# Editing a minibinder against catechol-2,3-dioxygenase

The target was catechol-2,3-dioxygenase from Flavobacteriaceae.

Target sequence: MKIKELIIYTSKLNLQIDFYTTVLELPITISTPESTSFKIGESILTLKYRKNTTPYHFALNIPSNKEKEALYWLKERVDILGFDTKEIIDFSSWNAKAIYFYDLDNNIVEFIARKNLNINSEEKFTAKSILNISEVGIASTNIESTFNKVNLIDNIEVYSGDFIKFCALGNENGLFILSNNKLRKWFPTGDQIYQSDFVVKGDFNFEFKNGEIIEIM

Starting binder sequence: VLDPEPRPELRRRQMDRLSEFLDRNGLTRAERRRLVRLVFSRRGRRERAQVDPDSEAAQDAWFRELLAQ

Predicted structure:
Amino acid sequence: MKIKELIIYTSKLNLQIDFYTTVLELPITISTPESTSFKIGESILTLKYRKNTTPYHFALNIPSNKEKEALYWLKERVDILGFDTKEIIDFSSWNAKAIYFYDLDNNIVEFIARKNLNINSEEKFTAKSILNISEVGIASTNIESTFNKVNLIDNIEVYSGDFIKFCALGNENGLFILSNNKLRKWFPTGDQIYQSDFVVKGDFNFEFKNGEIIEIM
Amino acid sequence: VLDPEPRPELRRRQMDRLSEFLDRNGLTRAERRRLVRLVFSRRGRRERAQVDPDSEAAQDAWFRELLAQ
Repeated sequence: MKIKELIIYTSKLNLQIDFYTTVLELPITISTPESTSFKIGESILTLKYRKNTTPYHFALNIPSNKEKEALYWLKERVDILGFDTKEIIDFSSWNAKAIYFYDLDNNIVEFIARKNLNINSEEKFTAKSILNISEVGIASTNIESTFNKVNLIDNIEVYSGDFIKFCALGNENGLFILSNNKLRKWFPTGDQIYQSDFVVKGDFNFEFKNGEIIEIM
Repeated sequence: VLDPEPRPELRRRQMDRLSEFLDRNGLTRAERRRLVRLVFSRRGRRERAQVDPDSEAAQDAWFRELLAQ
């Protein structure tokens, strides 16, 4: 399963553009007065203006061997959201290592090095090293119901978790992270999980709006 | 002691102040990019922790100091 484009909303479009271009050094592909898109390897992140928004969580795949270089690269640009004194988080059950930070909207952005993908780089880590959009968080008060709606669009596998608190759908190339926002907070900060609206395009094409999965063409 | 990132609500106020300064002070594109780089640099992030986040005047003065460098 691949996420080709993620569309999220911001009330601070110009400031977010400054962050993603100047701080994270991502190239713009398309820009209009109310929308700007950034190239992230094989994916596109699109920010659209909306007056009232709530924060998101999403993750970006980095080369399987680059978590330490990515940490040093990030520390020159942002503060690292650590956990239990660690800046690189070891998700041993996923064979992955992750690093978390905030963008300007307090979206929790994650770089994740997935060892099972075995996509290694011999080049110095830069913004061009980022491979694709790896994960998008979906707030759900009923994980099984949300899974069933996504699975009606097209068959999708449970990568990890269950239907109670947390369920990751898809594979290591792209995951929908279903999280019960009545039972959990976002790792690693404990931030509230909001039902923030978004659009996803790629192997799945849908809008998440007011807690509902709406297929799009 | 070493808490480099403020609580989300405090950080949101700091980012709102930066956004207002960038939009309302007639900055050129080059000045805008330079200020954003300086605010997010390692030194800028350490200095921000020293500026009263609830004082608009202190925040604006700090932004002007960064631009003057």

All structures and effects on binding were computed, not measured.

1. Phe40Trp was predicted to weaken binding relative to the starting design, which remained the running best. In the binder's second helix, both rings lay against target Phe19, Val23 and Leu104. The unchanged partners did not explain the loss, although the larger indole may have fitted this hydrophobic patch less well.

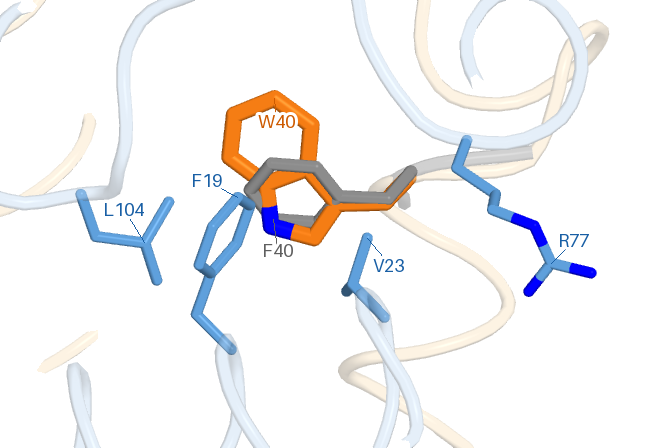
Phe40Trp, with the old side chain in gray, the new one in orange, and target Phe19, Val23, Arg77 and Leu104 in blue. Each close-up shows one of several predicted models, with close polar atoms joined by dashes; a bond that most other predictions lack is treated as absent in the text.

2. Arg42Pro strengthened predicted binding and became the running best. The arginine, in the third helix, had formed a salt bridge with target Glu76, whereas proline only rested against that residue. Proline restricts the backbone, so it may have steadied the local structure enough to outweigh the lost charge pair.

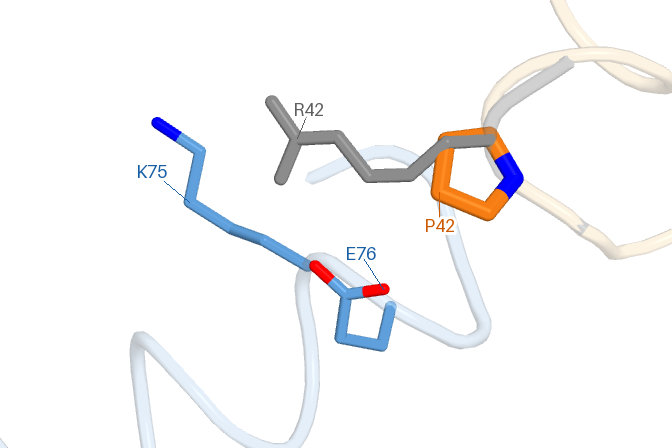
Arg42Pro beside target Lys75 and Glu76.

3. Pro8Ser left predicted binding about the same and was not kept. This first-helix position made a backbone hydrogen bond to target Asn106 before and after the edit, which suggested that the bond did not require the proline ring.

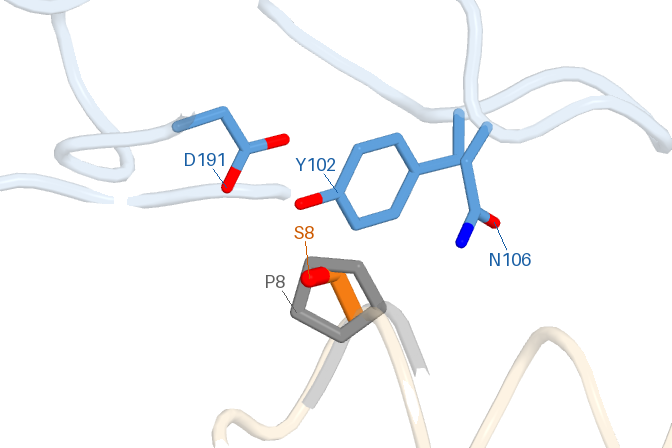
Pro8Ser with target Tyr102, Asn106 and Asp191.

4. Arg11His made little difference to predicted binding and was set aside. Like arginine, this first-helix histidine touched target Tyr102 and hydrogen-bonded to the Asp103 backbone, but it packed against target Asn106 instead of hydrogen-bonding to it. The compact ring appeared to be an adequate substitute.

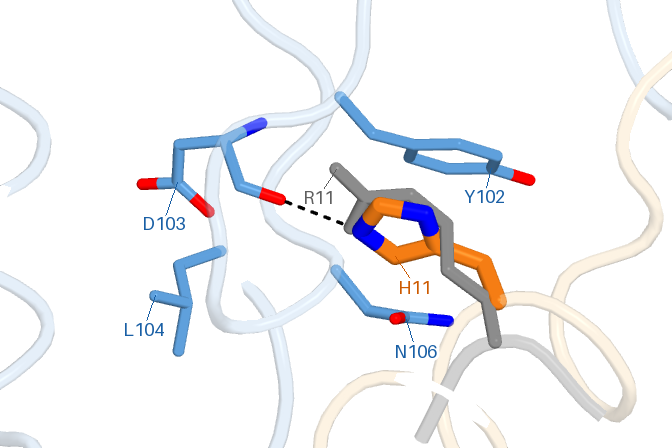
Arg11His among target Tyr102, Asp103, Leu104 and Asn106.

5. Met15Leu/Arg45Glu was predicted to weaken binding greatly, and the mutant could not be placed reliably on the target. Binder Met15 had touched target Leu104. Binder Arg45, in the third helix, had hydrogen-bonded to the backbone of target Lys75 and Val78 and formed a salt bridge with Asp79. Glutamate would probably repel that aspartate, though the two edits were not separated.

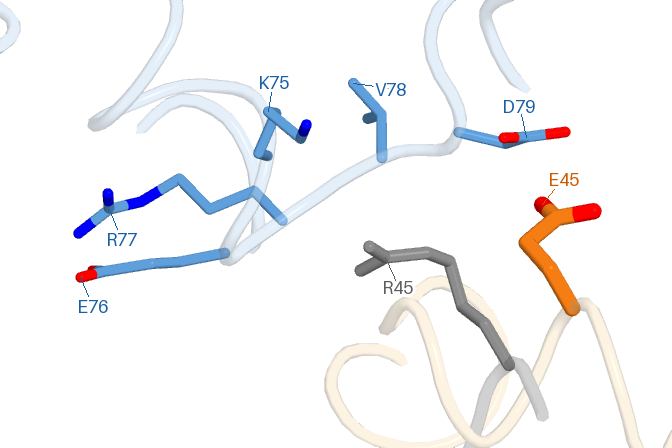
Arg45Glu beside target residues Lys75 through Asp79.

6. Arg11His/Leu22Phe was predicted to strengthen binding, and both edits joined Pro42 in the running best. His11 made the same contacts as in mutant 4. Binder Leu22 had grazed target Leu15 and Asp18, while Phe22 had no lasting contact with the target. Since Arg11His alone had been neutral, the gain seemed to require Phe22, by itself or with His11. Its contacts offered no explanation, but it may have altered how the binder's helices sat together.

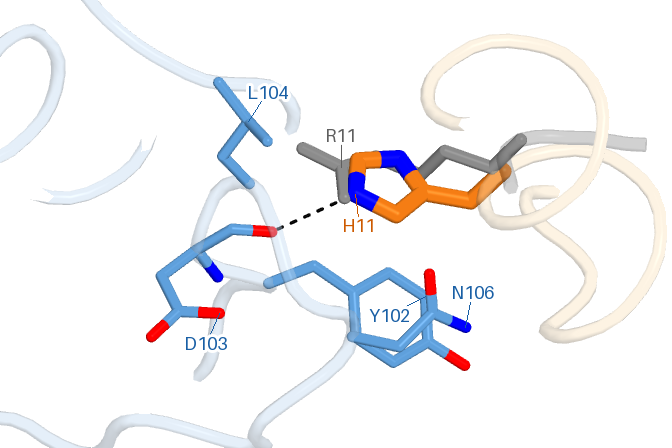
Arg11His with target Tyr102, Asp103, Leu104 and Asn106.

7. With Arg46Ala, predicted binding was essentially unchanged, and the edit was not retained. Neither side chain at this third-helix position engaged the target steadily, so shortening it removed no persistent interaction.

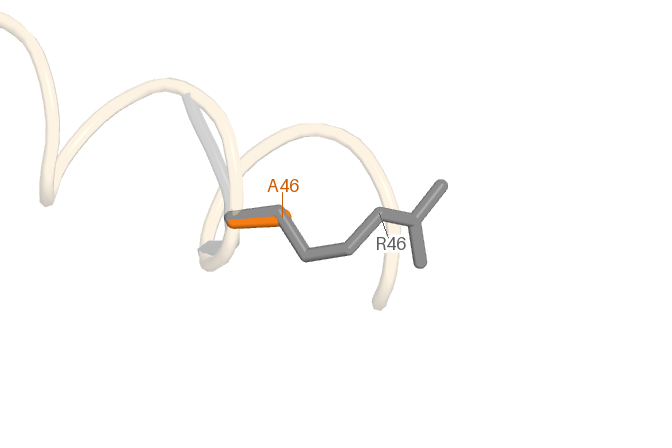
Arg46Ala, with no target residue near enough to be drawn.

8. Arg45Gly sharply weakened predicted binding. In the running best, the arginine lay against target Val78 and Asp79, hydrogen-bonded to the Lys75 backbone and paired with the charge of Asp79. Glycine only brushed that aspartate. This single edit pointed to Arg45 as an anchor, although glycine may also have loosened the helix.

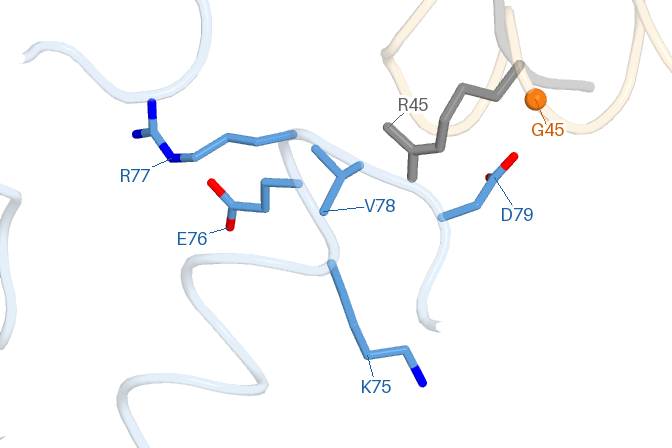
Arg45Gly next to target residues Lys75 through Asp79.

9. Arg33Lys/Phe40Ser was predicted to weaken binding. Binder Arg33, in the second helix, had packed against target Asp18 and Thr22, with a salt bridge to Asp18 and a hydrogen bond to Thr21. Lysine kept only the packing against Asp18. Binder Ser40 reached target Val23 but not Phe19 or Leu104, so poorer coverage of the hydrophobic patch was a plausible cause, alongside the lost polar contacts.

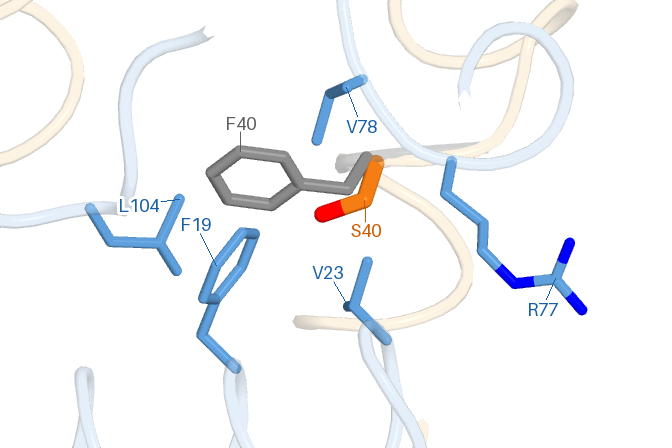
Phe40Ser with target Phe19, Val23, Arg77, Val78 and Leu104.

10. Arg37Gln/Arg45Val weakened binding in the prediction. Binder position 37 only skimmed the target with either residue. Binder Val45 still touched target Asp79 but could supply neither the salt bridge nor the hydrogen bond to the Lys75 backbone, making it the likelier source of the loss.

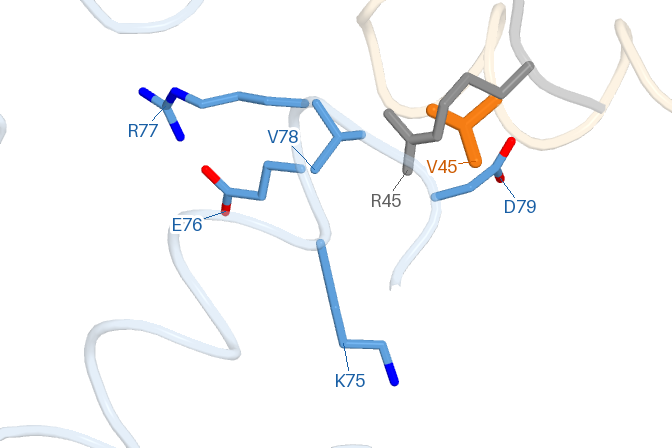
Arg45Val alongside target residues Lys75 through Asp79.

11. Pro8Trp/Phe40Lys was predicted to weaken binding severely, and no dependable bound arrangement emerged. In the earlier arrangement, lysine would have brought a charge to the target's hydrophobic patch, while tryptophan would have added bulk near target Asn106 and Asp191. Either could have contributed.

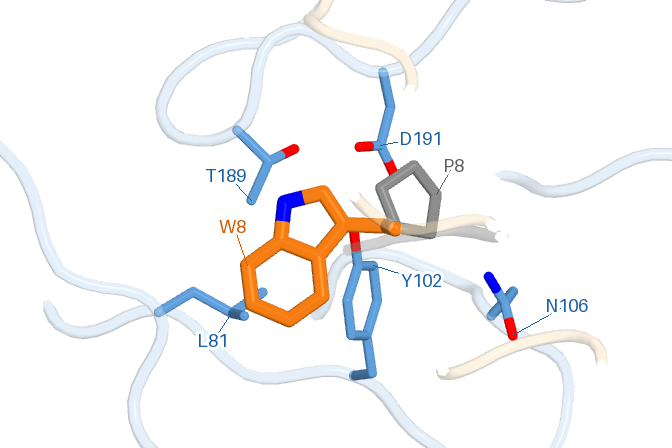
Pro8Trp, with the mutant laid onto the earlier design's pose, near target Leu81, Tyr102, Asn106, Thr189 and Asp191.

12. Phe40Tyr/Arg45Ala greatly weakened predicted binding and left the binder's placement uncertain. Alanine removed the charged group that had reached target Asp79, and tyrosine added a hydroxyl to a ring that had faced nonpolar residues. The result agreed with a need for Arg45 but could not establish whether Tyr40 alone was tolerable.

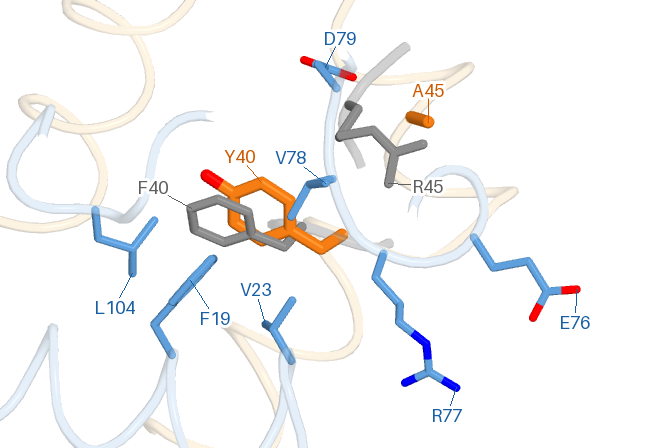
Phe40Tyr/Arg45Ala with target Phe19, Val23, Glu76 through Asp79, and Leu104.

13. Arg12Gln/Asp16Trp was predicted to weaken binding. In the first helix, Gln12 preserved the backbone hydrogen bond to target Asn106. Trp16, however, gave up the aspartate's salt bridge with target Lys12 and found no stable contact in return. That lost charge pair was the more evident explanation, though neither edit was tested alone.

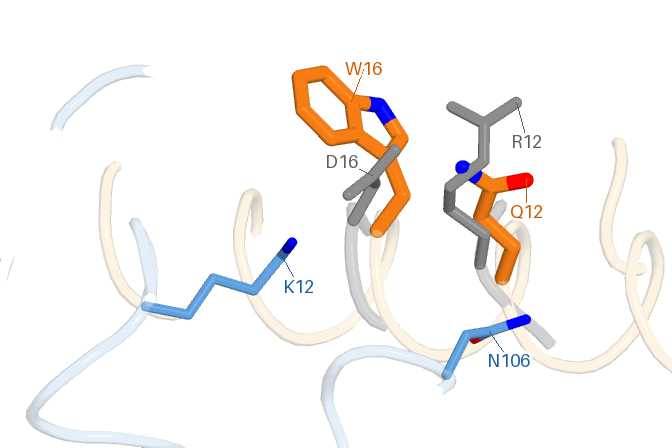
Arg12Gln/Asp16Trp beside target Lys12 and Asn106.

14. For Phe40Leu/Pro42Ala, the prediction was much weaker binding. Leu40 still met target Phe19, Val23 and Leu104, but Ala42 lost touch with target Glu76, and binder Arg32 stopped packing against target Asn14, Leu15 and Asp18. A poorer fit without the aromatic ring, a freer backbone without proline, or both may have shifted the binder.

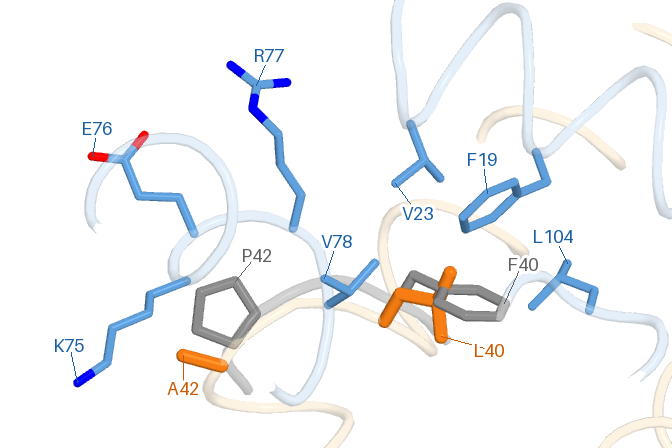
Phe40Leu/Pro42Ala with target Phe19, Val23, Lys75 through Val78, and Leu104.

15. His11Thr/Arg33Gln was predicted to weaken binding substantially. Thr11 touched target Tyr102 but lost the contact with Asn106 and the hydrogen bond to the Asp103 backbone. Binder Pro8 and Arg12 also lost their backbone hydrogen bonds to target Asn106. Gln33 stayed against target Asp18 without the salt bridge or the hydrogen bond to Thr21. With two polar sites disturbed together, their shares of the loss remained unknown.

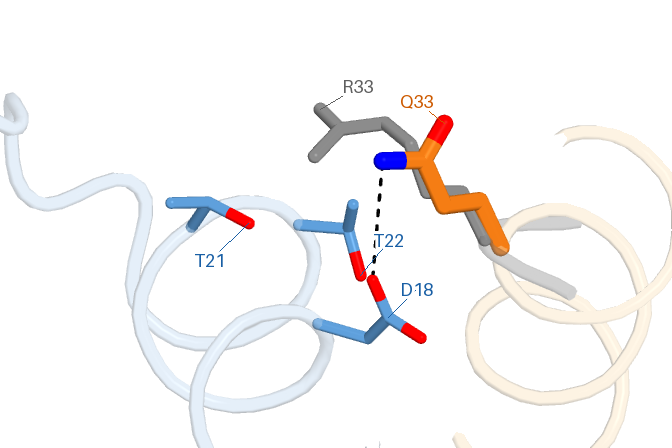
Arg33Gln near target Asp18, Thr21 and Thr22.

16. Pro8Ser, now in a binder carrying His11 and Phe22, had no appreciable effect on predicted binding and was not adopted. Serine kept the backbone hydrogen bond to target Asn106, added one to Tyr102, and replaced packing against Asp191 with a hydrogen bond. Such bonds compete with water, which may explain why they brought no net gain.

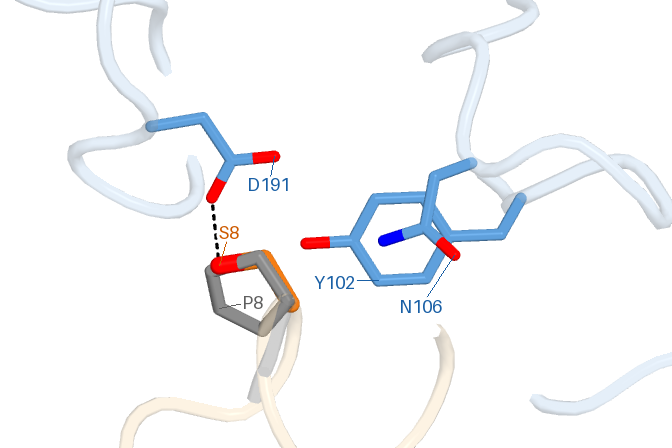
Pro8Ser beside target Tyr102, Asn106 and Asp191.

17. Arg33Lys/Gln59Phe was predicted to bind about as well as the running best, which stayed in place. Lys33 packed against target Asp18 and Thr22 without arginine's salt bridge or hydrogen bond, and binder position 59, in the fourth helix, had no steady target contact either way. Unless Phe59 compensated indirectly, lysine was tolerated, suggesting that Phe40Ser had caused most of the loss in mutant 9.

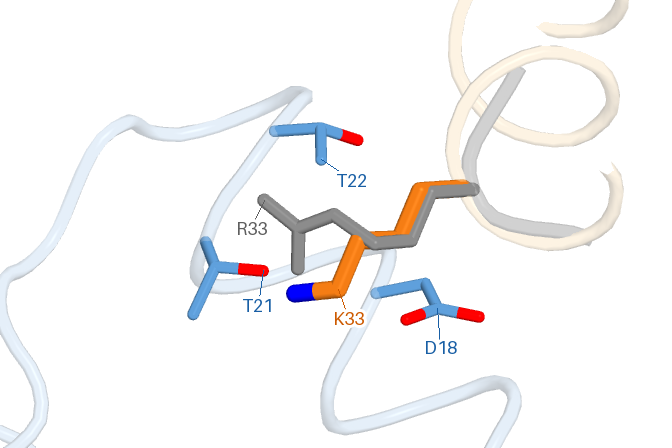
Arg33Lys with target Asp18, Thr21 and Thr22.

18. Asp16Gly/Arg45Phe weakened predicted binding by a wide margin and yielded no trustworthy model of the complex. The edits removed the binder's salt-bridge partners for target Lys12 and Asp79. Phenylalanine offered bulk but neither charge nor side-chain hydrogen bonds, and glycine may also have destabilized the first helix.

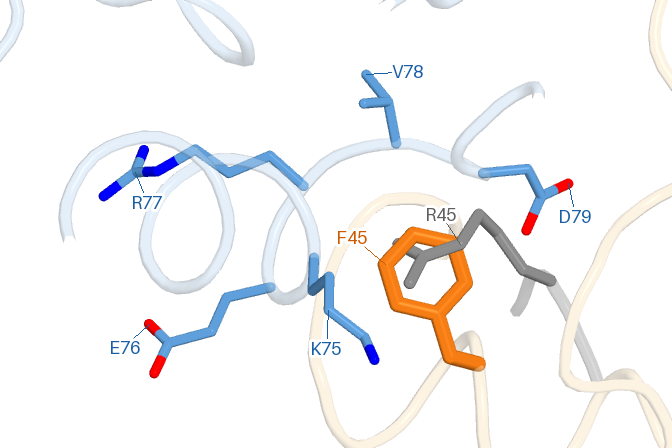
Arg45Phe near target residues Lys75 through Asp79.

The best design overall was mutant 6, which differed from the start by Arg11His/Leu22Phe/Arg42Pro. It was predicted to bind much more strongly than the starting design, and its interface was modelled with confidence.

Final binder sequence: VLDPEPRPELHRRQMDRLSEFFDRNGLTRAERRRLVRLVFSPRGRRERAQVDPDSEAAQDAWFRELLAQ

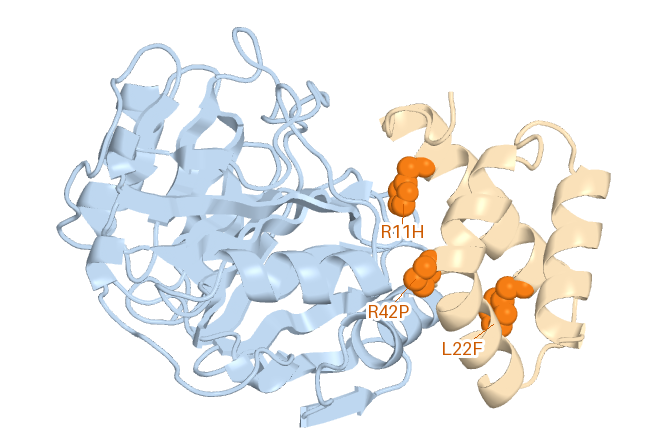
The final complex, with the target in pale blue, the binder in pale orange, and the side chains changed by Arg11His/Leu22Phe/Arg42Pro as orange spheres.

Against this target, the predictions most clearly favored phenylalanine at binder position 40 and arginine at 45. The phenylalanine covered target Phe19, Val23 and Leu104, where even tryptophan served less well. The arginine supplied reach, hydrogen-bond donors and positive charge for the target's Lys75 backbone and Asp79. Every mutant that replaced either residue had weaker predicted binding, although most carried a second edit.

The predictions also favored proline at binder position 42 and phenylalanine at 22 in the presence of His11, possibly for their effects on the binder's own shape. Position 11 accepted histidine or arginine, both able to hydrogen-bond to the target's Asp103 backbone. Evidence from paired edits supported keeping aspartate at 16 opposite target Lys12 and a long, positive side chain at 33 beside target Asp18. Extra hydrogen bonds from position 8 earned nothing. The changes to avoid were those that resized the ring on the hydrophobic patch, replaced it with a polar group, or removed the charged partners of target Asp79 and, less certainly, Lys12 and Asp18.